Mutating a nanobody against an SseB N-terminal domain

The surface covered by the nanobody consisted of a helix carrying both nonpolar and charged side chains, together with the edge of a neighbouring strand. It belonged to the SseB protein N-terminal domain-containing protein of Streptosporangium saharense.

Target sequence: MTSALFVPVRRGRIANSLRLFTTPGGERIVAAFTSSARLRFVLGVGHPWVRLAYPALRALIRELEVDRVVVDPVAMPIRRHHGRSVA

Starting nanobody: EVQLVESGGGLVQPGRSLTLSCAASGFTFDNAVLGWYRQAPGKQRELVAAILDSLTFYADSVKGRFTISRDNAKNSIYLQMNSLRPEDTALYYCAIRKYDDNSNDPSDDKEYWGQGTQVTVSS

A model of the two together, with the target as the first chain:
Amino acid sequence: MTSALFVPVRRGRIANSLRLFTTPGGERIVAAFTSSARLRFVLGVGHPWVRLAYPALRALIRELEVDRVVVDPVAMPIRRHHGRSVA
Amino acid sequence: EVQLVESGGGLVQPGRSLTLSCAASGFTFDNAVLGWYRQAPGKQRELVAAILDSLTFYADSVKGRFTISRDNAKNSIYLQMNSLRPEDTALYYCAIRKYDDNSNDPSDDKEYWGQGTQVTVSS
């Protein structure tokens, strides 16, 4: 049974690109969500995403320098106190 | 029998453009991560760009200058390289990682590589 995940992207002119996050410890991570509502709660209304089956996401990130995948984070582990993010 | 054949490399001046092509035979692009890698002399091979369906990834060093694309009807992968720089000089490989949509076991993936095409950007 494949499960689909909501994966944050950055919108581009031609195609969407996978959005990576960096923890305070320097880890590069991919965040994935089991629902768009969870994604919107953490990243904000209107943050773009794509749906990927987990095997597809796993295969993609094996080509990238990603330390781990975090599923359903309750808050982003990075940039929480990054300058202007609270405004 | 799976074969990947790159073409389109060459010698160009800085600031010029090239389009690399990778023709795949013996398999289809479903459930596949398609990528371009490069290796400069004395350096480790590095990912340049990858594409899965309509989702792309680019190395920071090429973002905004390079574009990966695919043509499923021609079983081909492309890399458009604009604003080329001397540091883009490398042997460029296309690669495919074929995954099983019903398996979470990465050992079931199949990986295929081309032989590479040389890109030289010389001032």

All complexes were computed models, and all outcomes were predictions rather than measurements. Numbering runs sequentially along each chain, not by an antibody scheme. Each mutant was made from the best design so far, called the parent sequence, and a mutation was carried forward only where stated.

1. The CDR2 mutation p.Phe57Thr was predicted to leave binding about the same. Phenylalanine had rested against target Leu20 and Leu64, whereas threonine met Leu60 and Leu64. Elsewhere, the binder gained a backbone hydrogen bond to target Asn16, acquired both a salt bridge and a like-charge approach at Arg28, and lost a contact with Tyr54. These changes may have offset one another.

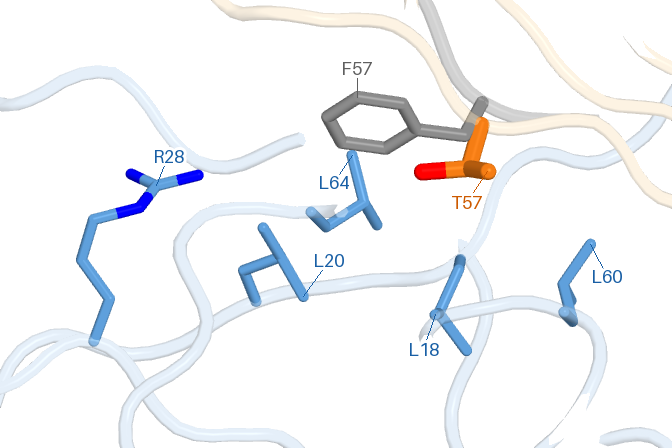
The p.Phe57Thr site, with the old side chain gray, the new one orange, and target Leu18, Leu20, Arg28, Leu60 and Leu64 blue. Dashes in these pictures mark polar contacts in a single prediction; a bond that most other predictions lack is treated as absent in the text.

2. In CDR1, p.Val33Leu was predicted to weaken binding. Valine had sat against Ala59 and Leu60 of the target helix, while leucine lay against Leu60 and Glu63. Binder Thr56 picked up target Ala15 but lost its backbone hydrogen bond to Leu18, suggesting that extra bulk over the helix disturbed the strand pairing.

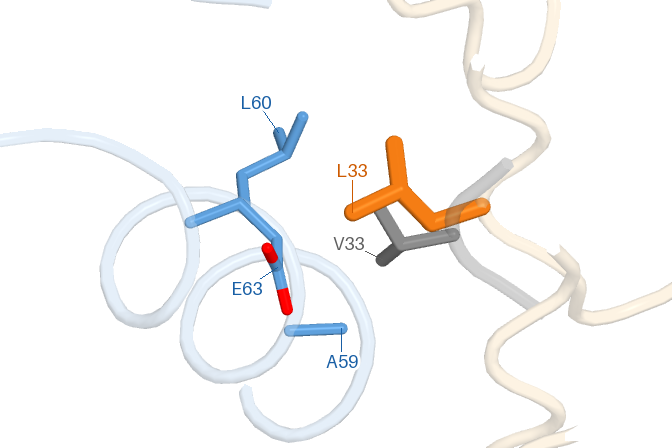
The p.Val33Leu site with target Ala59, Leu60 and Glu63.

3. With p.Arg97Gly in CDR3, the modelled interface deteriorated sharply. Arginine had stretched across target Ala59, Arg62 and Glu63, forming a salt bridge with the glutamate despite the nearby positive charge of Arg62. The mutant could not be placed reliably, probably because glycine supplied neither packing nor charge.

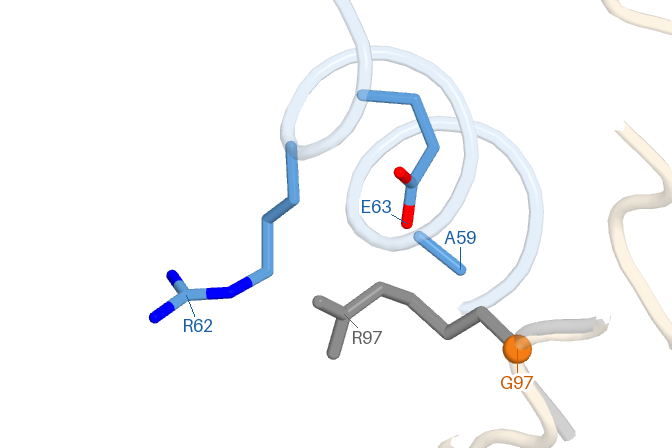
The p.Arg97Gly mutant superimposed on the parent complex, with target Ala59, Arg62 and Glu63.

4. The CDR3 mutation p.Asp101His made little difference to predicted binding. Aspartate and histidine alike only grazed target Thr2, Ala53 and Pro55, so there was apparently little interaction to lose or gain.

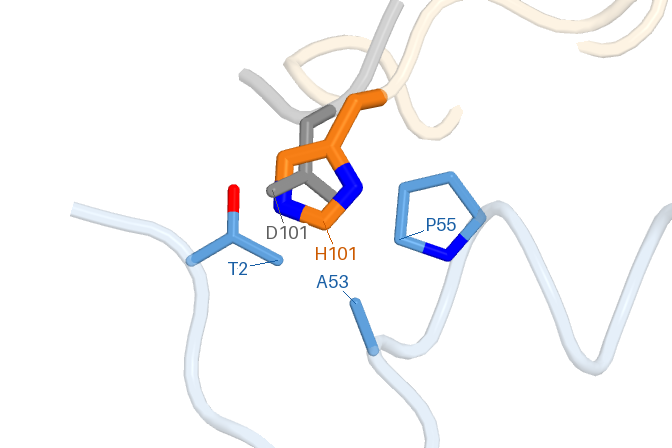
The p.Asp101His site with target Thr2, Ala53 and Pro55.

5. In CDR2, p.Phe57Asn was predicted to strengthen binding greatly, and this mutant became the parent sequence. Asparagine gave up the ring's contact with target Leu20, kept Leu64, and settled against Ser17 and Leu18, hydrogen bonding to the Leu18 backbone. Its binder neighbours adjusted: Leu55 left target Leu18 and Leu60, and Thr56 gained Ala15 while losing a hydrogen bond to Asn16. An amide suits the exposed backbone of a strand edge. Since threonine had made no such bond and brought no benefit, the new bond was a likelier explanation than removal of the ring.

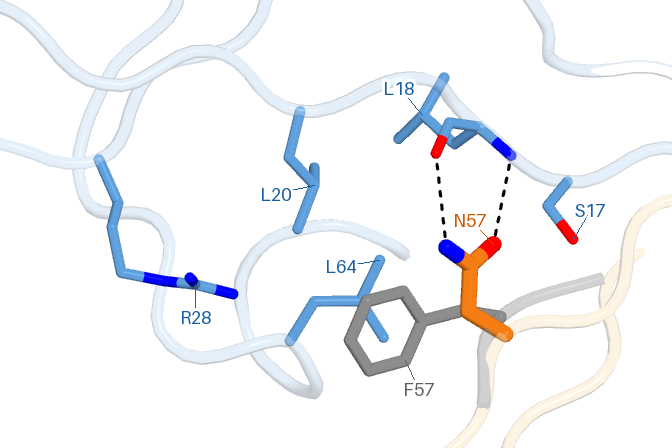
The p.Phe57Asn site with target Ser17, Leu18, Leu20, Arg28 and Leu64.

6. Repeated on the new parent sequence, p.Arg97Gly was predicted to impair binding severely. The contacts with target Ala59, Arg62 and Glu63 disappeared, and the nanobody adopted a different placement, with its Gly97 just brushing target Arg40 and Val45. The new CDR2 bond evidently could not compensate for the arginine.

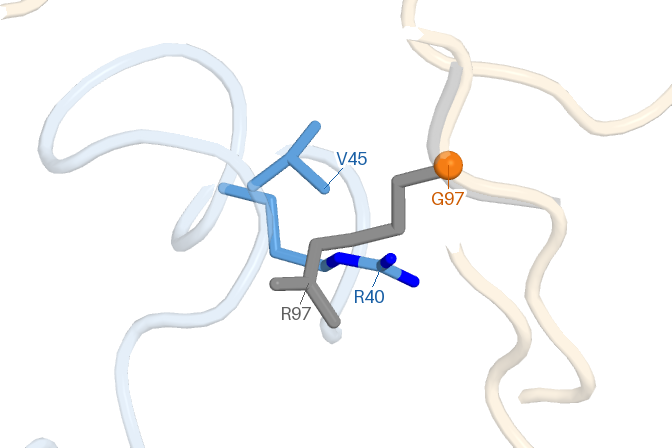
The p.Arg97Gly complex with the parent binder superimposed, showing target Arg40 and Val45.

7. The CDR3 mutation p.Tyr99Gly was predicted to weaken binding greatly. Tyrosine had covered target Pro55, Ala56 and Ala59, whose small nonpolar side chains offer a good seat for a ring. Without it no dependable binding arrangement emerged, suggesting that this packing helped locate the loop on the helix.

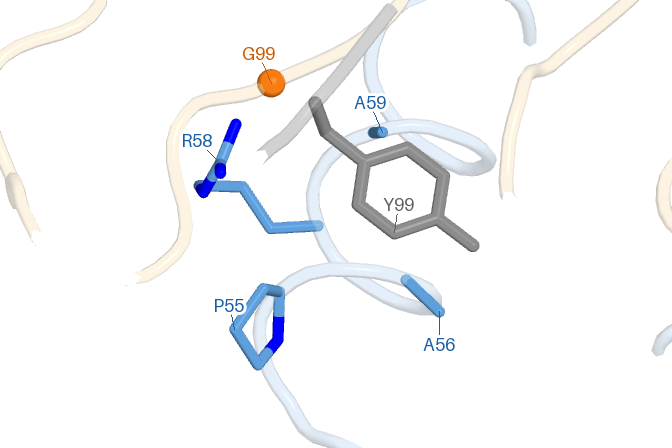
The p.Tyr99Gly mutant superimposed on the parent complex, with target Pro55, Ala56, Arg58 and Ala59.

8. Further along CDR3, p.Asn104Phe left the modelled interface about as good as before. Both residues lay against target Tyr54 and hydrogen bonded to Arg58. That bond used the binder's backbone, which probably explained why such a different side chain was tolerated.

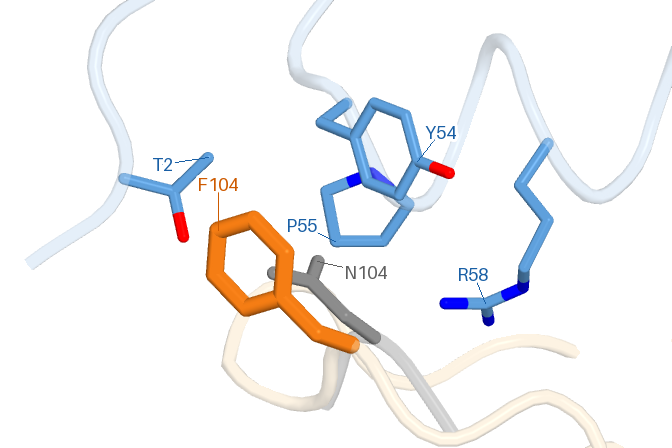
The p.Asn104Phe site with target Thr2, Tyr54, Pro55 and Arg58.

9. Predicted binding held steady with p.Pro106Asp in CDR3. Proline had leaned on target Arg58 and Arg62, whereas aspartate formed a salt bridge with Arg62. Binder Leu55 also reached target Leu52, but binder Ser103 lost its backbone hydrogen bond to Arg58. The new charge pair may simply have paid for what was lost.

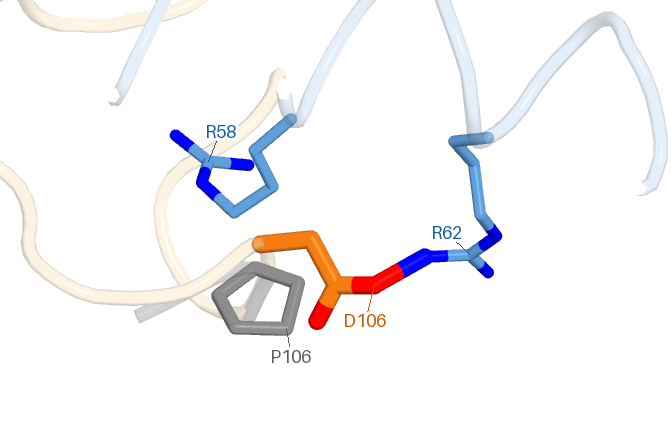
The p.Pro106Asp site with target Arg58 and Arg62.

10. The CDR3 mutation p.Arg97Lys was predicted to impair binding severely. Arginine had lain along the helix and paired with target Glu63, but the lysine mutant found no convincing placement. Positive charge alone therefore seemed insufficient, and the reach and hydrogen-bonding geometry of the flat guanidinium group probably mattered too.

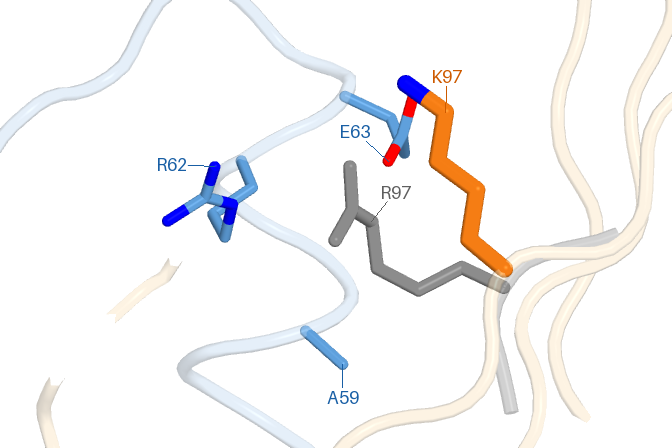
The p.Arg97Lys mutant superimposed on the parent complex, with target Ala59, Arg62 and Glu63.

11. With p.Pro106Tyr in CDR3, the modelled interface neither improved nor deteriorated appreciably. Tyrosine lay against target Arg58 and Arg62, as proline had. Taken with the aspartate mutant, this suggested that the loop did not depend on proline's rigidity.

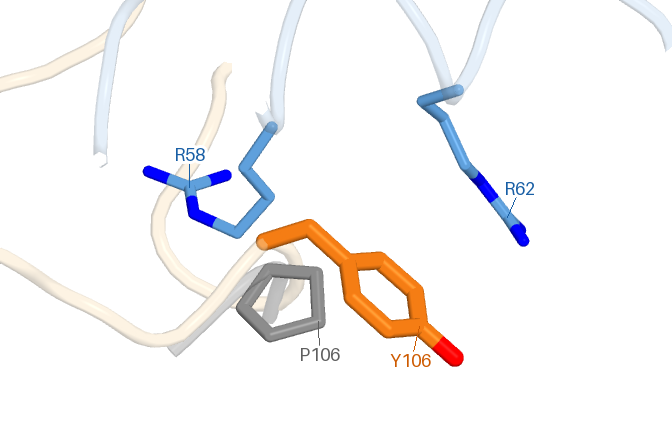
The p.Pro106Tyr site with target Arg58 and Arg62.

12. In CDR2, p.Leu55Tyr was predicted to weaken binding substantially. Leucine had nestled against the target strand residues Asn16 and Val50, whereas the mutant's position on the target was uncertain. A longer, rigid ring may not have fitted there, although no reliable contacts were available to confirm this.

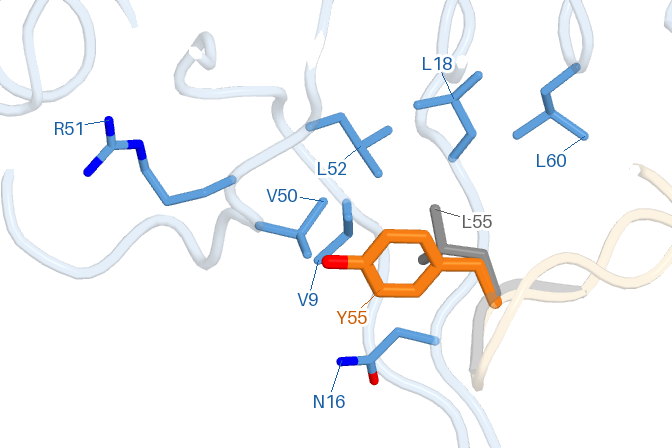
The p.Leu55Tyr mutant superimposed on the parent complex, with target residues including Asn16, Leu18 and Val50.

13. The modelled interface deteriorated with p.Asp109Gly in CDR3. Aspartate had formed a salt bridge with target Arg58, while glycine made no consistent contact. Binder Asn104 also came away from target Tyr54, and binder Pro106 from Arg58, so the bridge had probably steadied this stretch of loop.

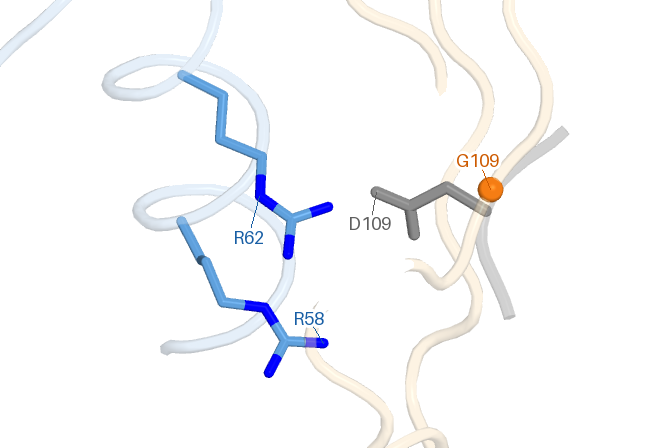
The p.Asp109Gly site with target Arg58 and Arg62.

14. The CDR3 mutation p.Glu111Lys was predicted to improve binding, and it joined Asn57 in the parent sequence. The binder's glutamate had stood close to target Glu63, placing negative charges together. Lysine formed a salt bridge with that same residue, so the gain most likely came from turning repulsion into attraction.

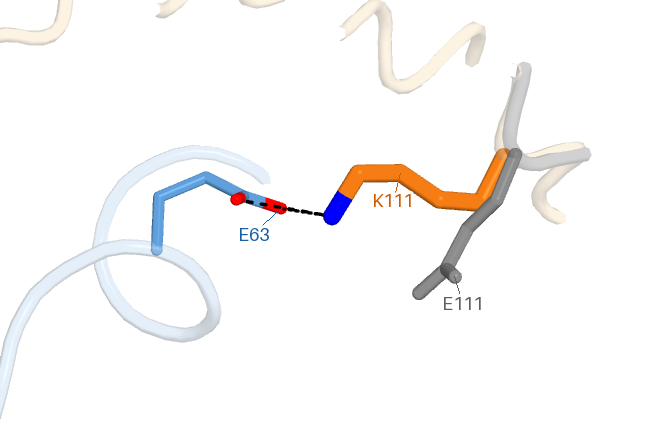
The p.Glu111Lys site with target Glu63.

15. In CDR2, p.Ser54Gly had no appreciable effect on predicted binding. Serine had only skimmed target Ala15 and Asn16, and glycine did likewise, suggesting that the hydroxyl contributed little.

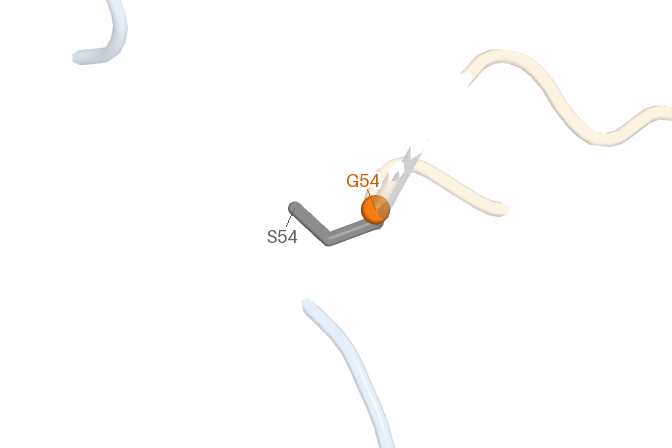
The p.Ser54Gly site, with no target residue near enough to be drawn.

16. With p.Arg97His in CDR3, the modelled interface deteriorated markedly. Histidine kept none of arginine's contacts with target Ala59, Arg62 and Glu63. The nanobody shifted, and its Ser103 lost the backbone hydrogen bond to target Arg58. Histidine is shorter and mostly neutral, and like glycine and lysine it apparently lacked the required combination of shape and charge.

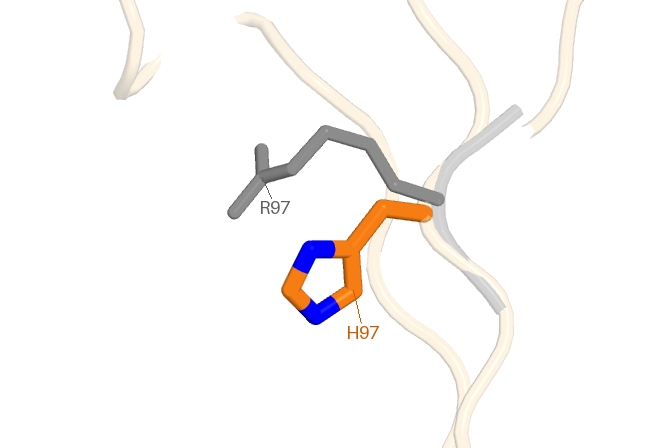
The p.Arg97His complex with the parent binder superimposed and no target residue near enough to be drawn.

17. The CDR3 mutation p.Asp101Leu was predicted to leave binding essentially unchanged. Leucine, like aspartate, made only glancing contact with target Ala53 and Pro55. As with histidine here, the side chain seemed too peripheral for its chemistry to matter.

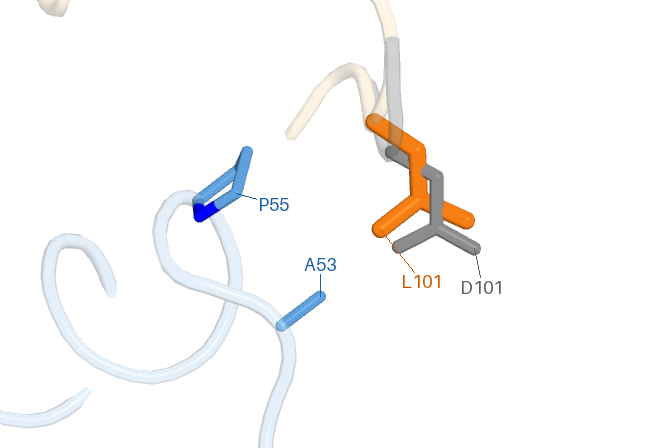
The p.Asp101Leu site with target Ala53 and Pro55.

18. Predicted binding stayed about level with p.Leu52Tyr in CDR2. Tyrosine preserved leucine's packing against target Ala56 and Leu60 and also reached the target's own Leu52. There was evidently room for the ring, but the contacts did not explain why the added packing brought no benefit.

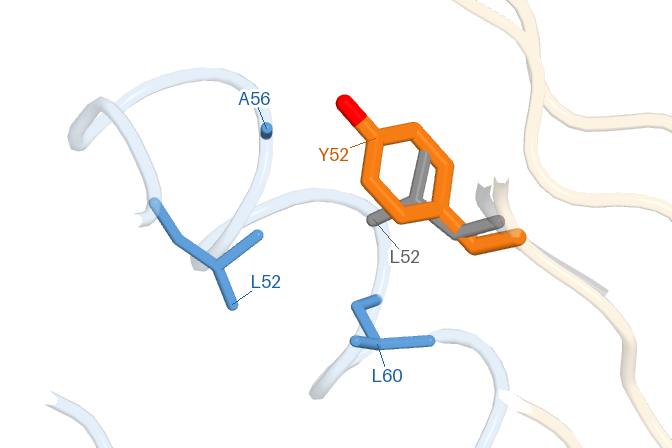
The binder's p.Leu52Tyr site with target Leu52, Ala56 and Leu60.

The best design overall was p.Phe57Asn + p.Glu111Lys. Its interface was modelled with confidence, and it was predicted to bind far better than the starting nanobody.

Final sequence: EVQLVESGGGLVQPGRSLTLSCAASGFTFDNAVLGWYRQAPGKQRELVAAILDSLTNYADSVKGRFTISRDNAKNSIYLQMNSLRPEDTALYYCAIRKYDDNSNDPSDDKKYWGQGTQVTVSS

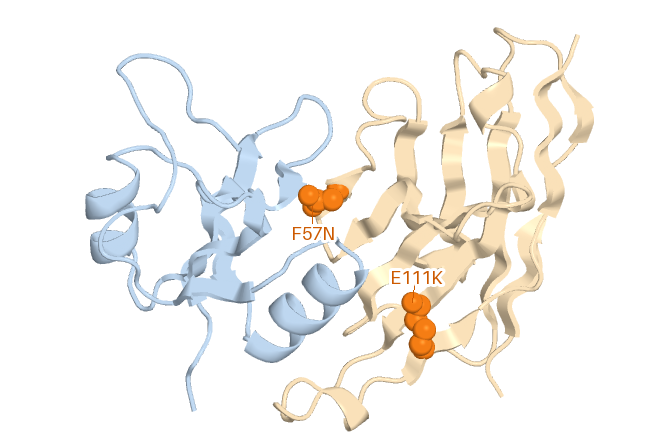
The whole final complex, with the target pale blue, the binder pale orange, and the side chains of p.Phe57Asn + p.Glu111Lys as orange spheres.

Taken together, the predictions favored a binder that covered the target helix and matched its charges. Binder Arg97 and Lys111 paired with target Glu63, which also took a hydrogen bond from the unmutated framework residue Tyr37. Binder Asp109 paired with target Arg58, and the ring of binder Tyr99 covered the Pro55, Ala56 and Ala59 patch. At the strand edge, they favored hydrogen bonding to the target backbone, with binder Asn57 engaging Leu18 beside the existing pairing of binder Thr56 with Asn16.

Binder positions 52, 54, 101, 104 and 106 accepted the mutations tried without clear gain. Elsewhere, the predictions favored keeping the aliphatic Val33 and Leu55 over the larger residues tested, and avoiding glycine at 99 or 109, a negative charge at 111, and the replacement of Arg97, even by lysine.